The starting design is a 124-residue nanobody directed at a nuclear transport factor 2 family protein from Hymenobacter, and it finds no reliable position on that target. Structures and outcomes alike are computed, with nothing measured in the laboratory. Residues are numbered sequentially along each chain, not by an antibody scheme, and every mutation is in the binder.

Target sequence: MRYSLLAGLGFALLSACTQTKKEDTAAAVDVHALNQQFIGAWNSRNTTQLDTLLADDVQYLQGESHFSGKSEVSDKWIRETVGTINDLKLSPVSSGNDAATAYEAGTFEVEVVPEDRTQPRGIGEGNFILLWKKNAKNAWKLSYAQLEGLPVRVK

Starting nanobody: QVKLEESGGGLVQAGGSLRLSCAASERPKFNQDIAWFRQAPGAEREFVAVISWIGGSTYYADSVKGRFTISRDNAKVTVYLQMNNLKREDTAVYFCAVWFTVFGRRVEGVLYYWGQGTQVTVSS

Here is the predicted structure of the unmutated complex.
């Protein structure tokens, strides 16, 4: 008789199994929105926000240059570049994601702003890839970036 | 803003050698290359050589390939132009300049010039 009521405790163990199903319903990431967030911070020269979007182990490649880690990527790529361009725009060609990674790749366009303001402005174009990874705290961080320019035209 | 100062020009006999220096007031930014240009009397300024500050890649005008070598010293923040086997047609004022880049590509036709240049005169 009392073991029939303890069979109800076995259904509490079945409740533990239902907790795993909630993990399977996690929303897919919108990589386009991640990139819009990055581009928005870039175009506003918000280097503090850009730093928060970088993974600790982020990698950046451009031609012969390779910057590794958040400090180096922030100092040598972001801070040295954001003041030299305006209106960075991405035009996606390919994208994809799973639960832990997301990428977007395509072409970019920028306005080139010479340090000497008496010089004409230019148009920069090229190809990009941005790869995001979800960290242990379920935050999406930029894990890999590569932008490769084409010859710059003078406006 | 990077300030550049040229030095090392002078009078040299044909077949001789000369080394130019371009001292920068601060380390060039990631998207700034350092180039040498020259201008003969009555001519337009022409490209000679360029070095990427970070990667160290070099490119030369065809007229100076194999005779000139561009290099850098990061500790001194200085770019050099070693000119060997000099010819009379190398006579010019030599300027160093910042060549602006966007994601590794130089901005065509847009340059920064820093300083008054240094005269190189190749005799006979």
């Amino acid at each position: 008789m009392r073991y029939s009521l303890l069979a109800g405790l076995g259904f509490a163990l079945l409740s533990a199994c239902t907790q795993t199903k909630k993990e399977d319903t996690a929303a897919a990431v919108d990589v386009h929105a991640l990139n819009q967030q990055f581009i928005g911070a870039w175009n506003s020269r918000n280097t503090t926000q850009l730093d928060t979007l970088l993974a600790d182990d982020v990698q950046y490649l451009q031609g012969e240059s390779h910057f590794s880690g958040k400090s180096e990527v922030s100092d040598k790529w972001i801070r040295e570049t954001v003041g030299t361009i305006n209106d960075l725009k991405l035009s996606p060609v390919s994208s994809g994601n799973d639960a832990a990674t997301a990428y977007e790749a395509g072409t970019f366009e920028v306005e080139v702003v010479p340090e000497d303001r008496t010089q004409p402005r230019g148009i920069g174009e090229g190809n990009f890839i941005l790869l995001w990874k979800k960290n242990a705290k379920n935050a999406w961080k930029l894990s890999y970036a590569q932008l490769e320019g084409l010859p710059v035209r003078v406006k | 803003q990077v300030k550049l100062e040229e030095s090392g020009g002078g009078l040299v006999q044909a077949g001789g050698s000369l080394r130019l220096s371009c001292a920068a007031s601060e380390r060039p930014k990631f998207n700034q290359d350092i180039a040498w240009f020259r201008q003969a009397p009555g001519a337009e300024r022409e490209f000679v050589a360029v070095i990427s500050w970070i990667g160290g890649s070099t490119y030369y005008a065809d007229s100076v390939k194999g005779r000139f070598t561009i290099s850098r010293d990061n500790a001194k923040v200085t770019v050099y132009l070693q000119m060997n086997n000099l010819k009379r047609e190398d006579t010019a004022v030599y300027f160093c300049a910042v060549w602006f880049t966007v994601f590794g590509r130089r901005v065509e036709g847009v340059l920064y010039y820093w300083g008054q240049g240094t005269q190189v005169t190749v005799s006979s």

## Candidate 1: p.Val102Asp

Val102 lies in CDR3, the third binding loop, and has no assignable partner. The binder with p.Val102Asp should bind less avidly than the starting design. Its placement remains uncertain, so any penalty for charging a hydrophobic position is conjecture.

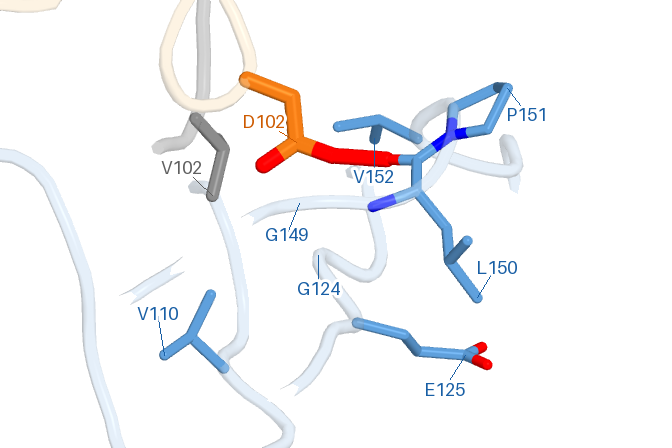
Close-up of p.Val102Asp (old side chain gray, new orange), with target residues including Val110, Leu150 and Val152 in blue. The close-ups each come from a single predicted structure, whose polar contacts are dashed; the text follows the consensus of the predictions, so the two can differ.

## Candidate 2: p.Arg106Thr

The mutation p.Arg106Thr removes a positive charge from CDR3, where the contacts of Arg106 are unknown. It lowers predicted affinity, and no dependable pose emerges to explain why.

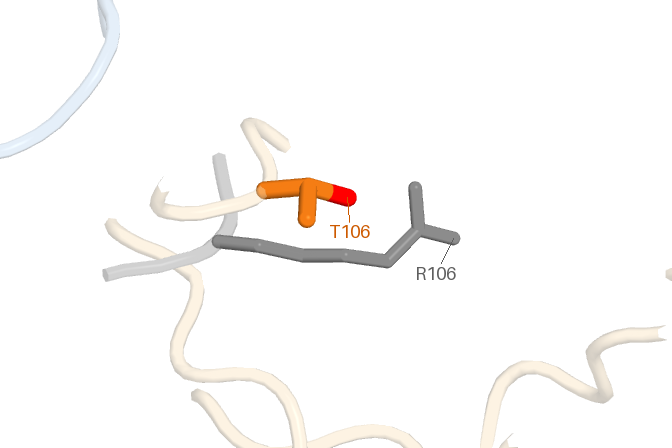
Close-up of p.Arg106Thr, with no target residue near enough to draw.

## Candidate 3: p.Glu108Asp

Glu108, also in CDR3 and without a known partner, is shortened by one carbon. The p.Glu108Asp variant will presumably bind on par with the starting design, which is kept. The pose stays unresolved, but retaining the charge may explain the tolerance.

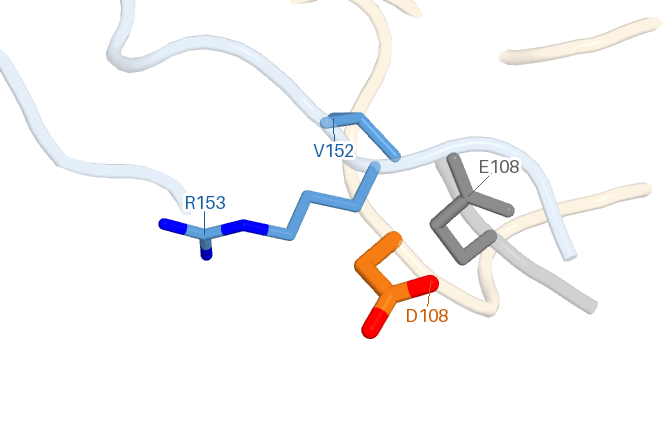
Close-up of p.Glu108Asp with target Val152 and Arg153.

## Candidate 4: p.Phe30Thr

In CDR1, the aromatic Phe30, whose contacts are undefined, becomes a small polar residue. In the prediction, p.Phe30Thr leaves the binder sticking about as before, and it is not retained. With neither version reliably placed, this says little about the ring's value.

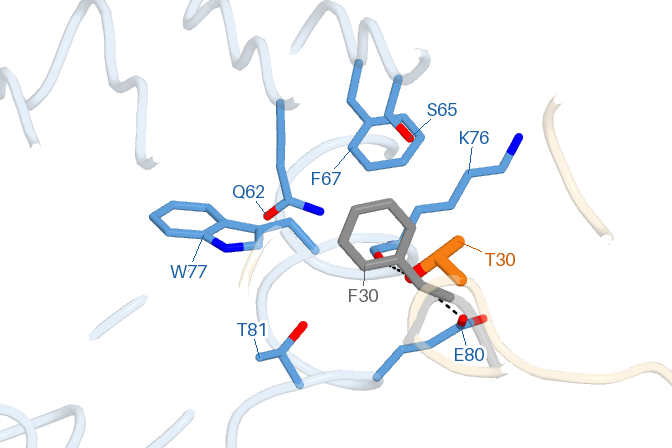
Close-up of p.Phe30Thr with target residues including Phe67, Trp77 and Glu80.

## Candidate 5: p.Arg27Tyr and p.Tyr112Leu

Neither Arg27 in CDR1 nor Tyr112 in CDR3 has an established partner. With p.Arg27Tyr and p.Tyr112Leu in place, predicted binding is weaker than for the starting design. The complex remains ill defined, and the two effects cannot be separated.

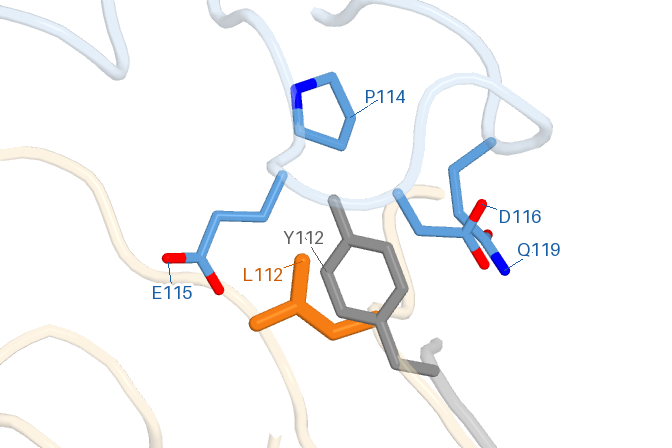
Close-up of p.Tyr112Leu with target Pro114, Glu115, Asp116 and Gln119.

## Candidate 6: p.Phe103Ser

Phe103, another CDR3 residue of unknown contacts, gives up its ring for a hydroxyl. The expected effect of p.Phe103Ser is to reduce binding. Lost hydrophobic surface is a plausible cause, though there is no trustworthy pose to confirm it.

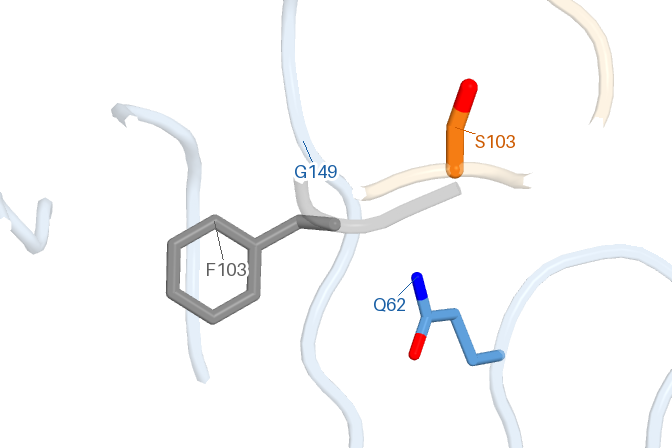
Close-up of p.Phe103Ser with target Gln62 and Gly149, the old binder laid onto the new pose.

## Candidate 7: p.Arg27Phe and p.Tyr112Val

Arg27 and Tyr112, still without defined partners, both become nonpolar. The binder with p.Arg27Phe and p.Tyr112Val should bind less avidly than the starting design, and its placement is again uncertain. Both double mutants remove the charge at 27 and the ring at 112, so either loss could be responsible.

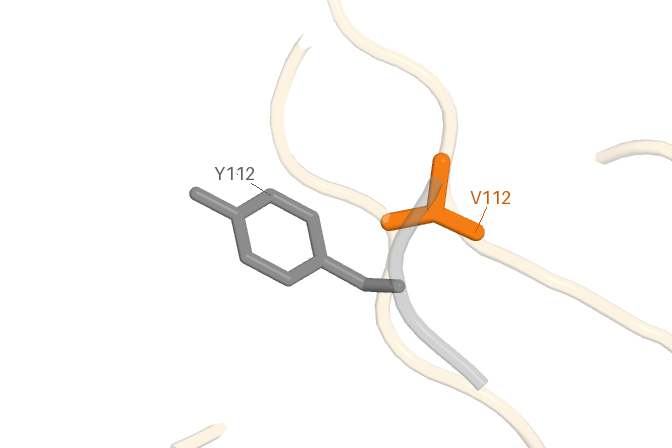
Close-up of p.Tyr112Val, the old binder laid onto the new pose, with no target residue near enough to draw.

## Candidate 8: p.Gly56Arg

Gly56 in CDR2 has no side chain and no assignable contact. Introducing p.Gly56Arg raises predicted affinity, and this candidate becomes the current lead. A credible pose now appears, with Arg56 just brushing target Glu64. Charge attraction may help, although so light a contact hardly explains the change.

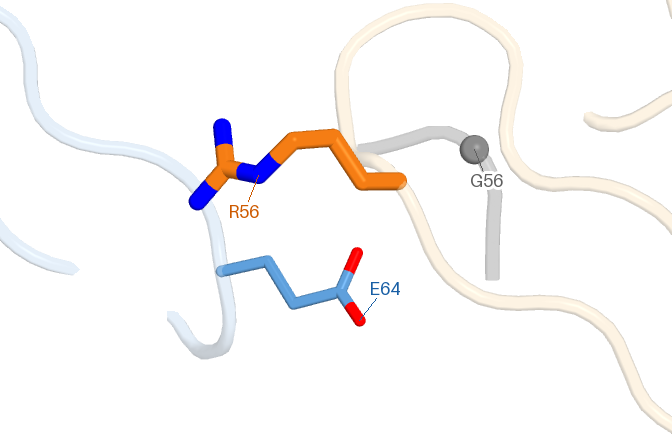
Close-up of p.Gly56Arg with target Glu64.

## Candidate 9: p.Gly104Ser

Gly104 in CDR3 grazes target Gln62. The p.Gly104Ser variant will presumably bind far more weakly than the current lead. The defined pose disappears, suggesting that the loop needs either glycine's small size or its backbone freedom.

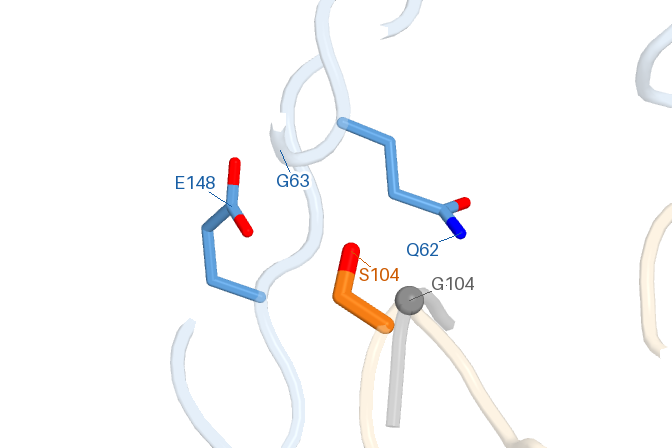
Close-up of p.Gly104Ser with target Gln62, Gly63 and Glu148.

## Candidate 10: p.Tyr112Glu

In the current lead, Tyr112 only skims target Gln119. As modelled, p.Tyr112Glu makes the binder stick more tightly, and it is carried forward. Glu112 hydrogen-bonds to the backbone of target Glu115 and Asp116 and packs against Asp116. Backbone amides can accommodate a carboxylate, which may offset repulsion from this acidic loop. Elsewhere, binder Lys29 gains a salt bridge and Gln32 a hydrogen bond to target Glu115, while the binder's Gly55 backbone bonds to target Glu64.

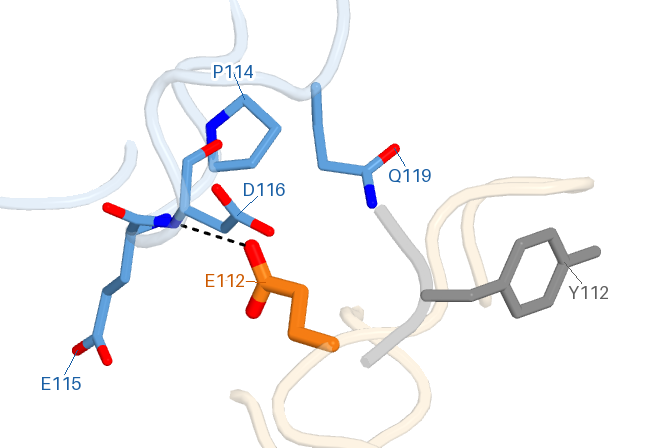
Close-up of p.Tyr112Glu with target Pro114, Glu115, Asp116 and Gln119.

## Candidate 11: p.Ile54Thr and p.Arg105Gln

Ile54 in CDR2 rests against target Phe67. Arg105 in CDR3 hydrogen-bonds to the backbone of target Gly149 and lies along Gly149, Leu150 and Pro151. With p.Ile54Thr and p.Arg105Gln in place, predicted binding is far stronger, and the pair joins the current lead.

Gln105 keeps the arginine's contacts without its charge. Thr54 packs against and hydrogen-bonds to target Glu64, as Arg56 now does through that residue's backbone, while binder Trp53 takes over Phe67. The recent Gln32 and Gly55 bonds are lost, as is binder Phe30's packing on target Glu80. A better fit of CDR2 around Glu64 is a plausible explanation, but neither mutation is tested alone.

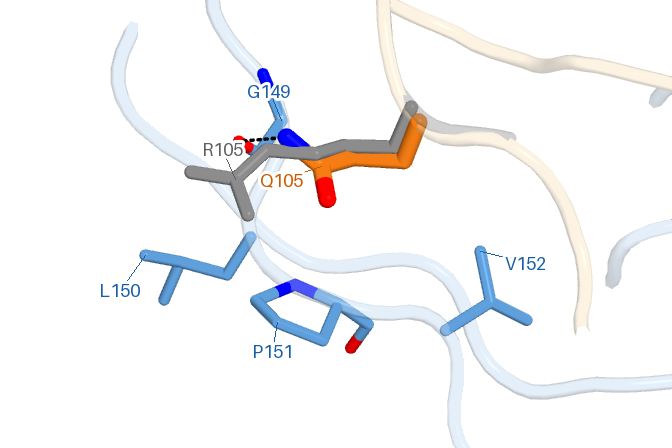
Close-up of p.Arg105Gln with target Gly149, Leu150, Pro151 and Val152.

## Candidate 12: p.Gln105Thr

Gln105 bonds to the target's Gly149 backbone and packs from Gly149 to Pro151. The expected effect of p.Gln105Thr is to reduce binding sharply relative to the current lead. Threonine keeps the bond but no longer packs against Gly149. CDR1 also shifts: Lys29 replaces Arg27 in a salt bridge to target Glu80, and Phe30 loses its backbone bond to that residue. The shorter, branched side chain may alter how the whole binder sits.

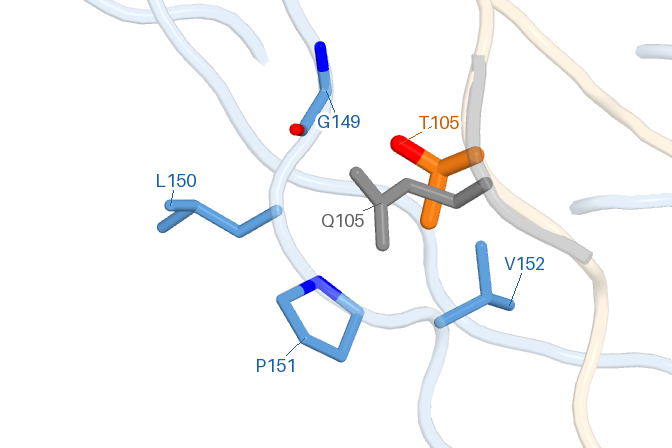
Close-up of p.Gln105Thr with target Gly149, Leu150, Pro151 and Val152.

## Candidate 13: p.Ser57Arg

Ser57 in CDR2 hydrogen-bonds to target Glu64. The binder with p.Ser57Arg should bind less avidly than the current lead. Arg57 packs against Glu64 and even forms a salt bridge with it, so a compact hydroxyl apparently suits this position better than a long, flexible cation.

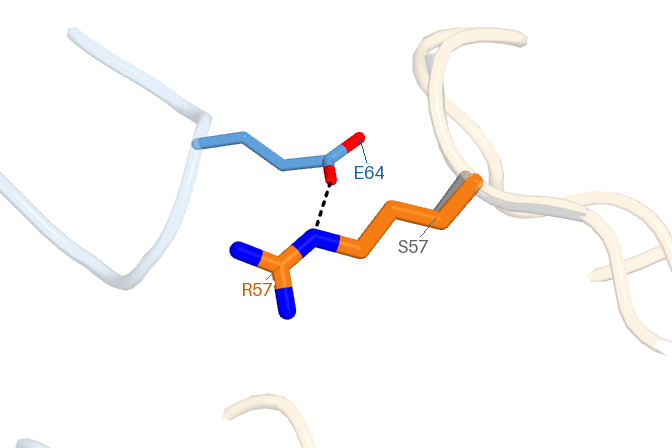
Close-up of p.Ser57Arg with target Glu64.

## Candidate 14: p.Gln105Tyr and p.Gly109Tyr

Gln105 holds target Gly149 to Pro151, while Gly109, also in CDR3, lightly meets target Gln119. Together, p.Gln105Tyr and p.Gly109Tyr lower predicted affinity. Tyr105 keeps the packing but loses the hydrogen bond. Tyr109 bonds to the target backbone from Pro120 to Gly122 and packs against Pro120 and Val154. However, binder Arg27 and Phe30 lose their polar links to target Glu80, and binder Phe100 leaves target Val113. Either ring might be displacing the binder.

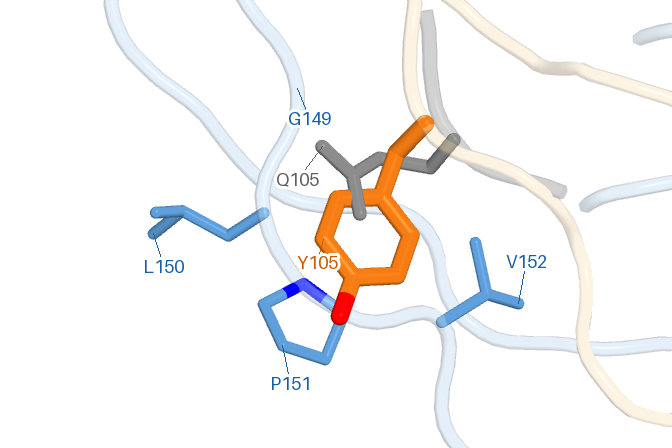
Close-up of p.Gln105Tyr with target Gly149, Leu150, Pro151 and Val152.

## Candidate 15: p.Lys29Asp

Lys29 in CDR1 lies against Glu80 on a target helix. The p.Lys29Asp variant will presumably bind far more weakly than the current lead. No reliable pose survives, probably because the reversed charge is repelled by Glu80 and nearby target Glu115.

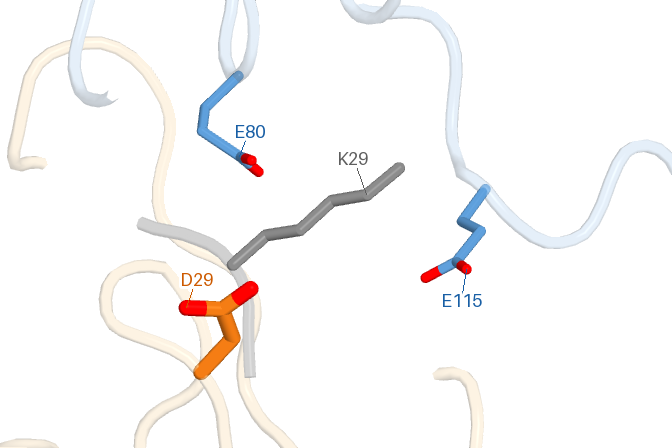
Close-up of p.Lys29Asp with target Glu80 and Glu115.

## Candidate 16: p.Thr54Ser and p.Trp99Pro

Thr54 bonds to and packs against target Glu64, whereas Trp99 in CDR3 makes no lasting target contact. In the prediction, p.Thr54Ser with p.Trp99Pro makes the binder stick much less tightly. Ser54 bonds to Glu64 through side chain and backbone but loses the packing, and Pro99 stays off the target. Binder Phe30 leaves target Gln62 and Ser65, and Lys29 takes over Arg27's salt bridge. Proline may distort CDR3, although the missing methyl at 54 could also matter.

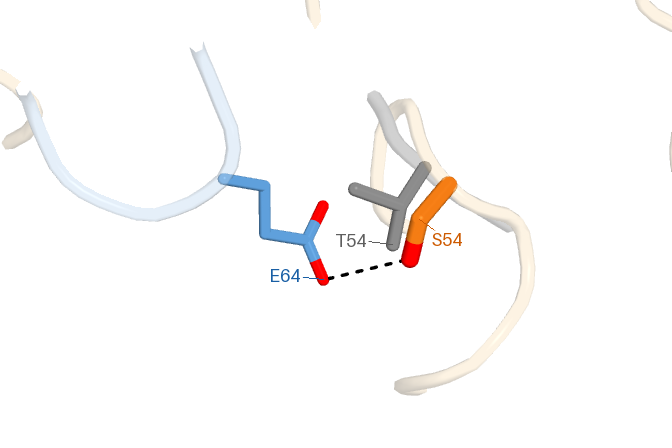
Close-up of p.Thr54Ser with target Glu64, the old binder laid onto the new pose.

## Candidate 17: p.Ser57Tyr

Ser57, hydrogen-bonded to target Glu64, here becomes a large aromatic residue. With p.Ser57Tyr in place, predicted binding is far weaker than for the current lead. Tyr57 packs against Glu64 without bonding to it, and binder Arg27 loses its salt bridge to target Glu80, though CDR1 and Trp53 gain other contacts. As with arginine, bulk seems unwelcome here.

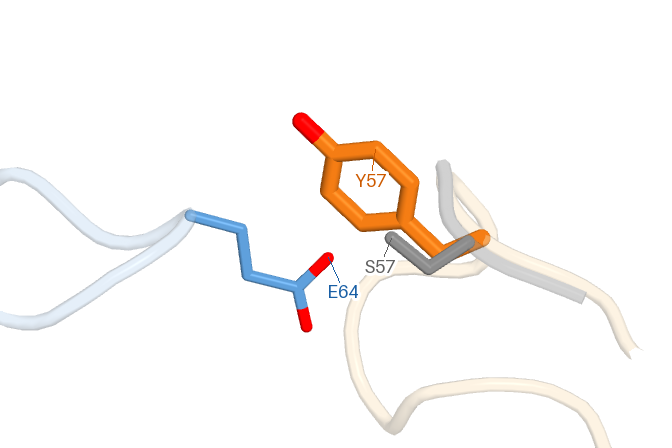
Close-up of p.Ser57Tyr with target Glu64.

## What the target favors

The best design is candidate 11, carrying p.Ile54Thr, p.Gly56Arg, p.Arg105Gln and p.Tyr112Glu. It has a well-defined modelled interface and is predicted to bind far better than the starting design.

Final nanobody: QVKLEESGGGLVQAGGSLRLSCAASERPKFNQDIAWFRQAPGAEREFVAVISWTGRSTYYADSVKGRFTISRDNAKVTVYLQMNNLKREDTAVYFCAVWFTVFGQRVEGVLEYWGQGTQVTVSS

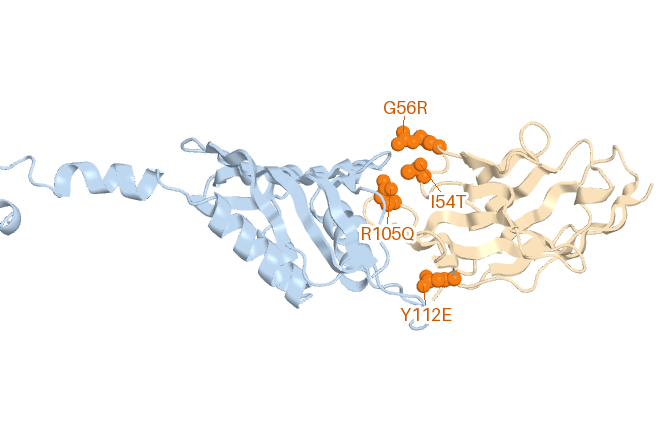
The whole final complex, with the target pale blue, the binder pale orange and side chains that differ from the start as orange spheres.

The predictions favor a hydrophobic CDR3. Binder Phe103 packs against target Ile85, Phe108, Val110 and Leu147, and binder Val102 against target Val112, which may explain why polar replacements fare poorly. Binder Phe100 and Val107 extend this packing. The loop also prefers glycine at 104, a slender hydrogen-bonding residue such as glutamine at 105, and glutamate at 112 to engage the target backbone at Glu115 and Asp116.

Around target Glu64, the predictions favor small hydroxyl residues at binder positions 52, 54 and 57, with arginine at 56. Target Glu80 is met by the basic Arg27 and Lys29 of the binder. Binder Phe30 and Trp53 cover target Phe67, although neither ring is shown to be necessary.

The predictions argue against acids at binder positions 29 and 102, bulk at 57, serine at 103 or 104, and threonine at 105 or 106. They also discourage added contacts that come at the expense of existing ones, particularly the salt bridge from binder Arg27 to target Glu80.